# Fitting a minibinder to a sulfur carrier subunit

The binder covers a surface of strands and loops on the molybdopterin synthase sulfur carrier subunit from unclassified Betaproteobacteria. Methionine, tryptophan and proline offer nonpolar footholds near the target's C-terminal tail, with charged residues around them.

Target sequence: MKVILRGTLTEGAPRQEFELPREGNMTREELLTSLSAQVPGLDRYLKAAARKGTPVAIMVVADGNWVHPGDSIRADAEVELCPPISGG

Starting binder, 90 residues: HSIKEIMALKLLKKIAPILAKFKKLAKEKEGSPEVKEAISDHGGYRKMFIAEVKEAREKGDKKAMAKNLRLIKDLREYALEDFKEIKAAN

The two are predicted to dock like this:
């Protein structure tokens, strides 16, 4: 699985692109949890995802499609993590 | 301008009144952190897609334009659903 960081998520991360070795599919939530230690900018959006009444904390795009909460992502997918532009 | 570009810009314009509803709710709820966060996130994504649509047009990138249109459709639906859920909870 290849993961591409967009926008401000690159700040404080070791690199813009990651290769995550996977033998099977993973959920959106498993992906975000597995990256949280390496991508400090995700913490804000993980807490927002726990916010009552909001279905989306951060846009996750797999192979050009929006990955919804609980969706499965193929092990060989190309994934983008897309934060909103600040000040919107 | 392509048909997909026109549709994408139209959908982006339709997100503005949803943001206006959030701003009205923020006044009614005395600046609720949840409502402020929703305004920032949905407004930030709208702003991002305005730039993405412009870039796809400038590059003549039809695949990127189609991708943007799909994602903008999802953004509008999420903004509407998020407003409904936050309003019902408050």
């Amino acid at each position: 699985m290849k993961v591409i960081l967009r926008g401000t998520l690159t700040e404080g991360a070791p690199r813009q692109e990651f290769e995550l070795p996977r033998e099977g599919n993973m959920t959106r939530e498993e992906l975000l949890t597995s990256l949280s230690a390496q991508v400090p900018g995700l913490d804000r959006y993980l807490k927002a995802a726990a916010r009552k009444g909001t279905p989306v904390a951060i846009m996750v795009v797999a192979d050009g499609n929006w990955v919804h909460p609980g969706d499965s992502i193929r092990a060989d997918a190309e994934v983008e993590l897309c934060p909103p532009i600040s000040g919107g | 301008h392509s048909i997909k570009e026109i549709m994408a810009l139209k959908l982006l314009k339709k997100i503005a009144p949803i943001l206006a509803k959030f701003k009205k709710l923020a006044k009614e709820k005395e600046g609720s952190p949840e409502v402020k966060e929703a305004i920032s996130d949905h407004g930030g994504y709208r702003k991002m897609f305005i730039a993405e649509v412009k870039e796809a047009r400038e590059k003549g990138d039809k695949k990127a334009m189609a991708k943007n249109l799909r994602l903008i459709k999802d953004l509008r639906e999420y903004a509407l659903e998020d407003f409904k859920e936050i309003k019902a909870a408050n």

The binder's second helix lies against target M59 and the tail, while its third crosses target W66. All structures and outcomes here are computed predictions, not laboratory measurements. Each step alters the running best, initially the starting binder. Residues belong to the binder unless marked as the target's.

## Step 1: L11I, K36L, D74S, Y78L

D74 rests on target W66, and Y78 on target P55, V56 and W66; L11 and K36 make no lasting contact. How do these substitutions change binding?

Result: They sharply erode predicted binding, and the start is kept. No reliable pose emerges. Smaller side chains may cover target W66 poorly.

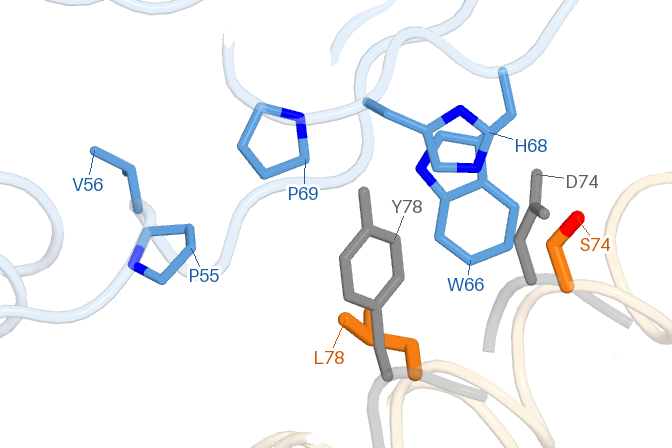
Y78L and D74S near target P55, V56 and W66, with old side chains gray, new ones orange and target residues blue. Here and below, any dashes link polar atoms that lie close in one sampled model; the text follows the consensus of the predictions, so the two can differ.

## Step 2: M48F, K67D, L75I, Y78S

M48 touches target M59 and I85, K67 pairs with target E80, and L75 and Y78 meet target W66. Is this set an upgrade?

Result: No, a large predicted downgrade, with no dependable placement. Aspartate may repel target E80, and serine cannot supply a ring's packing surface.

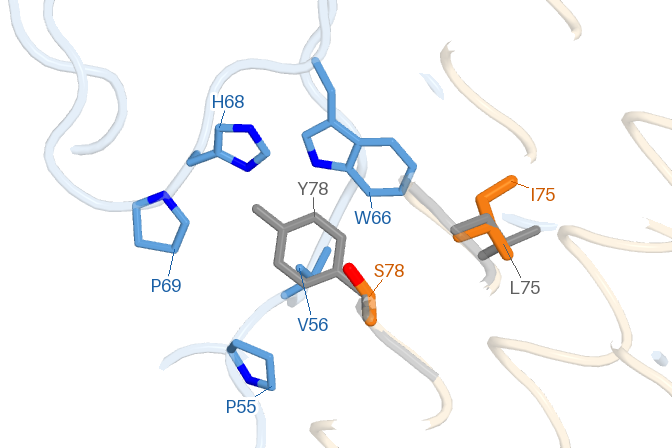
Y78S and L75I, laid onto the earlier pose, near target P55, V56 and W66.

## Step 3: E52D, I86L

Consider shortening E52, which forms a salt bridge with target R6, and replacing I86, which has no steady partner. Does this raise, lower or preserve binding?

Result: It raises predicted binding, and both substitutions carry forward. D52 keeps the bridge, M48 gains target R6, and Y45 gains target V56. K67 no longer sits close to target R6, so relief of charge repulsion may contribute.

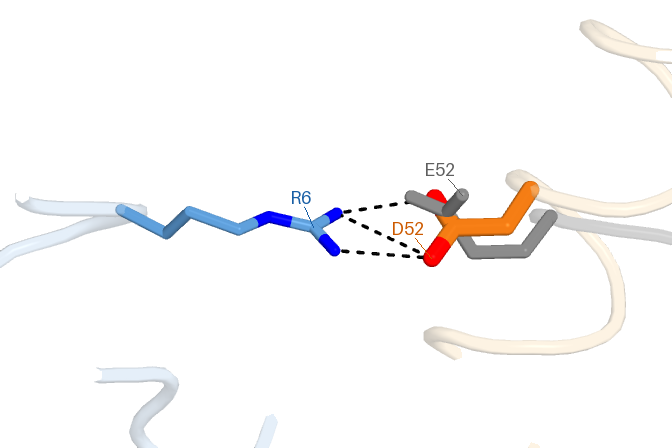
E52D beside target R6.

## Step 4: E30P, Y45H, A51M

Y45 hydrogen-bonds to the backbone of target M59 and C82 and lies against the tail. Loop residue E30 and second-helix A51 lack regular contacts. What happens to binding with these substitutions?

Result: Binding is predicted to improve, making this the running best. H45 keeps the bond to target C82, M51 reaches target I85, and E37 pairs with target K52, although M48 leaves target M59. The smaller ring or the added nonpolar packing may help; neither is tested alone.

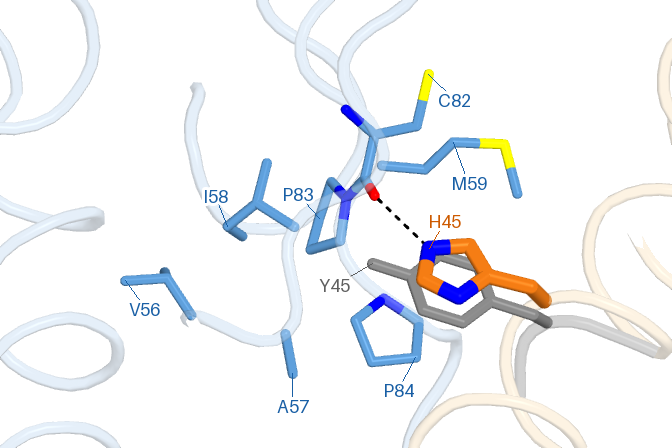
Y45H among target M59, C82, P83 and P84.

## Step 5: K14E, F22L

K14 and F22 sit in the first helix, off the interface. How does replacing them change binding?

Result: It erodes predicted binding, so the step 4 design stays. Neither new residue engages the target, and the contacts offer no explanation.

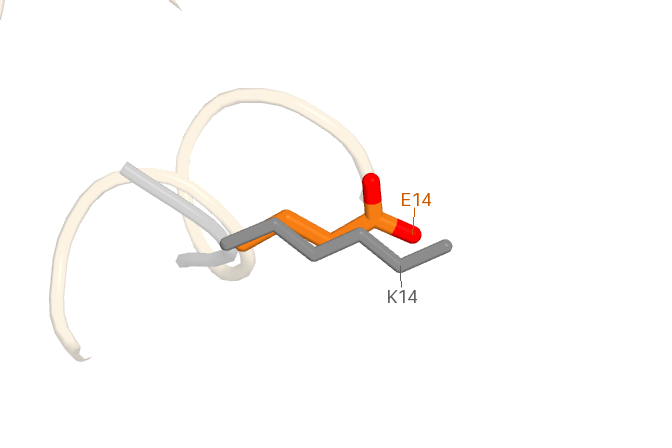
K14E, with no target residue close enough to draw.

## Step 6: F22L, R46H

Neither F22 nor second-helix R46 consistently touches the target. Is this pair an upgrade?

Result: No, a steep computed downgrade. Both positions stay out of contact, while L71 loses target N65 and E37 leans on target K52. The drop exceeds that of step 5, which shares F22L, hinting at an indirect cost of R46H.

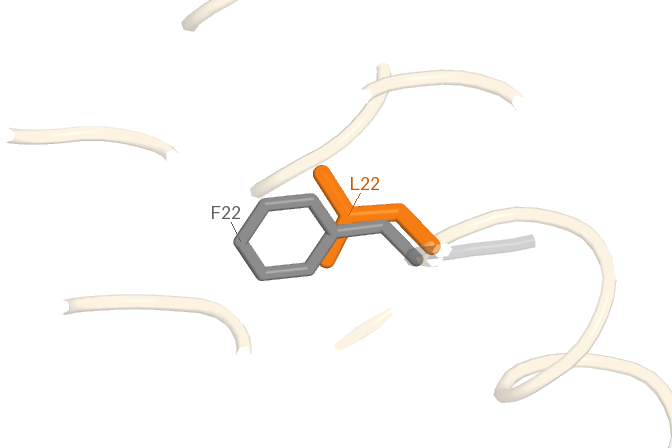
F22L, with no target residue in drawing range.

## Step 7: P33K, H45Y, N68L

P33 touches target K52, H45 bonds to the backbone of target C82, and N68 has no stable partner. Do these substitutions raise, lower or preserve binding?

Result: They greatly lower predicted binding, leaving the pose uncertain. Earlier designs accommodate Y45, so its bulk alone is an incomplete explanation.

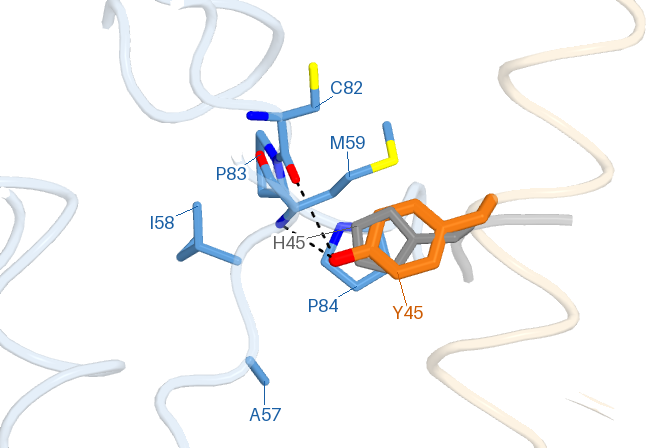
H45Y near target M59, C82, P83 and P84.

## Step 8: H42I, R76K

H42 in the second helix and R76 in the third make no persistent target contact. What happens when both change?

Result: Modelled binding deteriorates. Neither replacement engages the target, and Y78 loses target H68, perhaps through a small change in helix packing.

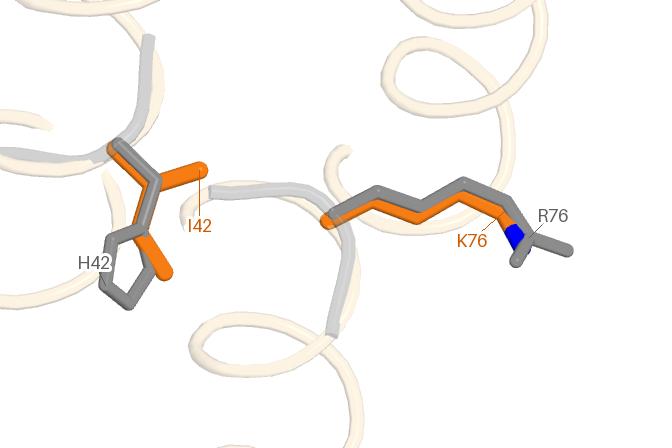
H42I and R76K, with no target residue near enough to show.

## Step 9: F49A, K67A, L75A

F49 rests on target M59, K67 meets target G64 and E80, and L75 touches target W66. How does trimming them to alanine change binding?

Result: It severely erodes predicted binding, and no convincing complex forms. Losing nonpolar packing and a salt bridge together is the likely cause.

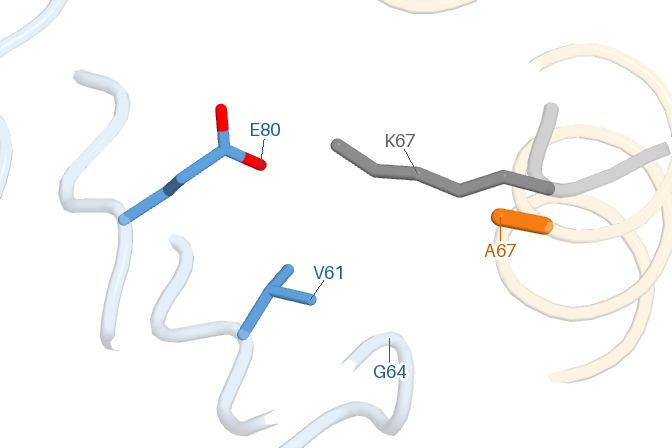
K67A near target V61, G64 and E80.

## Step 10: E34I, M48I

E34 touches target T54, while M48 fits against target R6, C82 and I85. Is isoleucine at both positions an upgrade?

Result: No, a major predicted downgrade, without a trustworthy pose. Branched isoleucine may fit where flexible methionine does only with difficulty, though E34I could also be responsible.

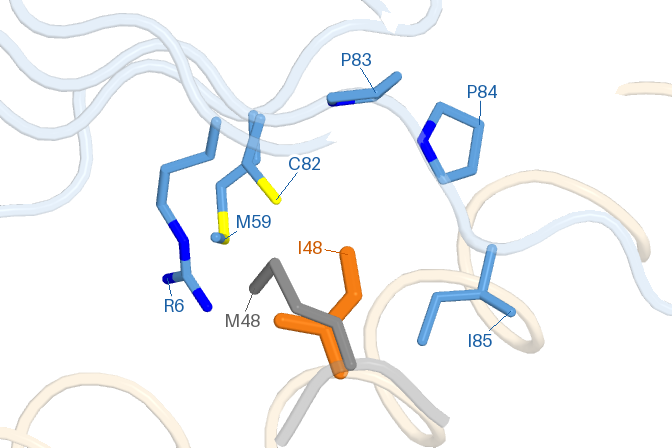
M48I among target R6, C82 and I85.

## Step 11: E37D, H45V, D52E, R70E

E37 and D52 pair with target K52 and R6, respectively. H45 bonds to target C82, and R70 to target G64 and N65. Does this set raise, lower or preserve binding?

Result: It lowers predicted binding drastically, and placement becomes unreliable. Valine and glutamate side chains cannot donate hydrogen bonds, which plausibly matters at positions 45 and 70.

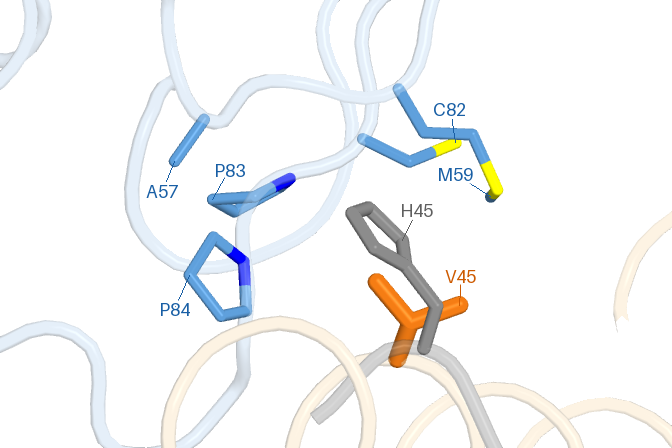
H45V near target M59, C82 and P84.

## Step 12: M48V, R70S, Y78F

M48 contacts target R6, C82 and I85; R70 bonds to target G64 and N65; Y78 touches target W66 and H68. What happens with smaller residues here?

Result: Computed binding deteriorates badly. V48 misses target R6, S70 loses the hydrogen bonds, and F78 meets target W66 and P69. Shorter reach at positions 48 and 70 probably contributes.

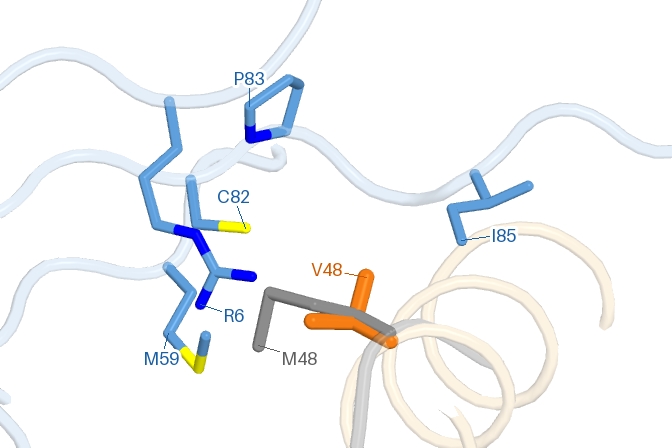
M48V near target R6, C82 and I85.

## Step 13: K36A, H42I

K36 and H42 lie in the second helix without steady target partners. How do nonpolar replacements change binding?

Result: They erode predicted binding. Neither gains a contact, and L71 loses target N65, for reasons that are unclear.

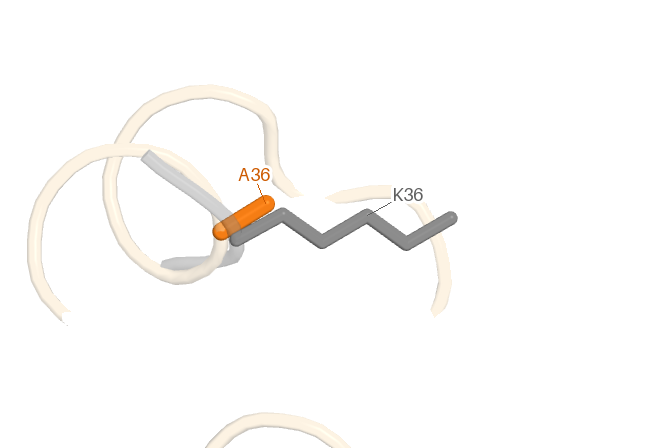
K36A, with no target residue close enough to draw.

## Step 14: E37R, F49M, L71S

E37 pairs with target K52, F49 touches target M59, and L71 nestles against target V61, N65 and W66. Is this set an upgrade?

Result: No, a large modelled downgrade, with no settled pose. Arginine may repel target K52, while small, polar serine likely leaves a nonpolar patch uncovered.

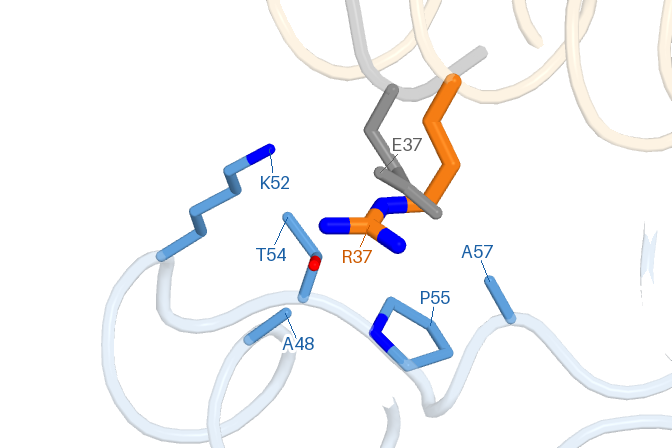
E37R near target K52, T54 and P55.

## Step 15: F22L, H42I

Consider changing F22 and H42 together, neither of which holds a target contact. Does this raise, lower or preserve binding?

Result: It lowers predicted binding, and the step 4 design remains the running best. The new residues stay unengaged and Y78 loses target H68, suggesting an indirect effect.

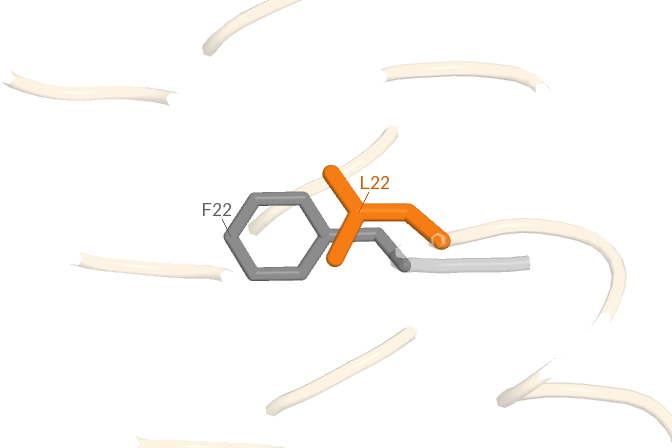
F22L, with no target residue near enough to show.

## Step 16: K14E, P33Q, H42I, E81K

P33 rests against target K52; K14, H42 and E81 have no lasting contacts. What happens to binding with these substitutions?

Result: Binding is predicted to improve, and all four carry forward. The pose shifts, with Q33 grazing target A50 and I42 brushing target V56. E37 trades its bridge to target K52 for packing on target A49 and a bond to the backbone of target A50, while E34 meets target R51. K14E and H42I also occur in losing variants, so P33Q, E81K or the combination may be responsible.

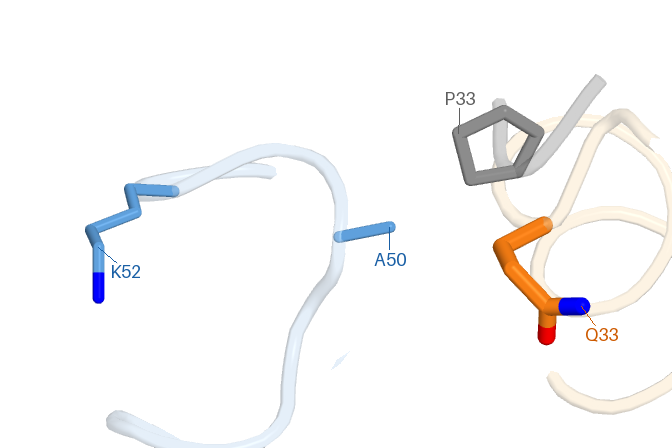
P33Q beside target A50 and K52.

## Step 17: H45Y, K67R, D74S, Y78F

H45 now bonds to the backbone of target V56. K67 pairs with target E80, D74 touches target W66, and Y78 spans target P55, V56 and W66. How does this set change binding?

Result: It strongly erodes predicted binding. R67 and S74 keep those partners, but Y45 bonds to target M59 and C82, and F78 retains only target W66. E37 returns to target K52, suggesting that the preceding rearrangement is partly undone.

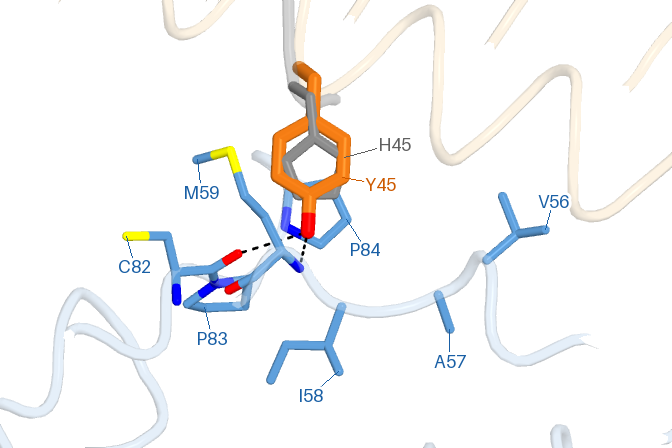
H45Y among target V56, M59, C82 and P84.

## Step 18: K67N, D82Q

K67 forms a salt bridge with target E80, as does D82 with target R51. Are neutral amides an upgrade?

Result: No, a severe predicted downgrade, with no reliable docking. At least one of these charge pairs appears important.

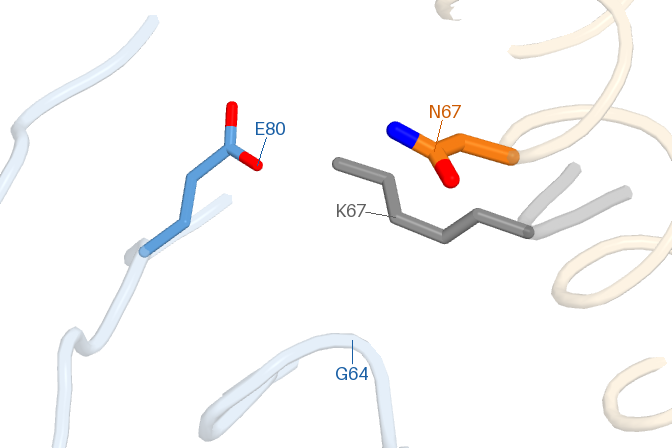
K67N near target G64 and E80.

## Step 19: D41F, H45Y, F49L

D41 touches target V56 and P84, H45 sits between target V56 and the tail, and F49 meets target M59. Do these substitutions raise, lower or preserve binding?

Result: They lower predicted binding steeply and are dropped. The binder shifts: F41 lands on target W66, Y45 bonds to the backbone of target M59 and C82, and L49 disengages. Contacts with target A49 and A50 disappear, perhaps because the added bulk displaces the second helix.

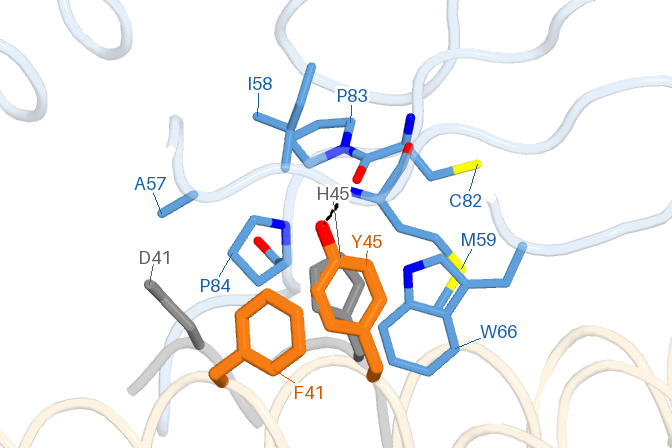
H45Y and D41F near target M59, W66, C82 and P84.

## The final design and what this target wants

The best design comes from step 16 and is predicted to be far better than the start. It carries K14E, E30P, P33Q, H42I, Y45H, A51M, E52D, E81K and I86L.

Final sequence: HSIKEIMALKLLKEIAPILAKFKKLAKEKPGSQEVKEAISDIGGHRKMFIMDVKEAREKGDKKAMAKNLRLIKDLREYALKDFKELKAAN

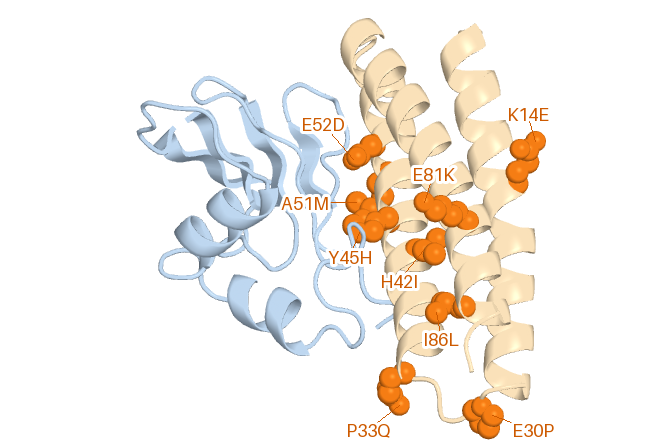
The whole final complex, with the target pale blue, the binder pale orange and side chains that differ from the start as orange spheres.

Along the second helix, the predictions favor a compact, hydrogen-bonding histidine at 45, flexible methionine at 48 against target R6, C82 and I85, and aromatic F49 on target M59. G44 bonds backbone to backbone with target I85. Along the third, they favor nonpolar L71 and aromatic Y78 around target W66, with D74 alongside and the long donor R70 reaching target G64 and N65.

Around this center, the favored design matches charges: D52 with target R6 and R15, E55 with target R15, K67 with target E80, and D82 with target R51. E34, E37 and L86 hold the target's A49 to R51 loop.

Because substitutions come in groups, each individual preference is an inference. Overall, the predictions argue against shrinking the central packing residues, neutralizing or reversing paired charges, restoring tyrosine at 45 in the combinations tried, and assuming that residues without target contacts, such as F22 and R46, are free to change.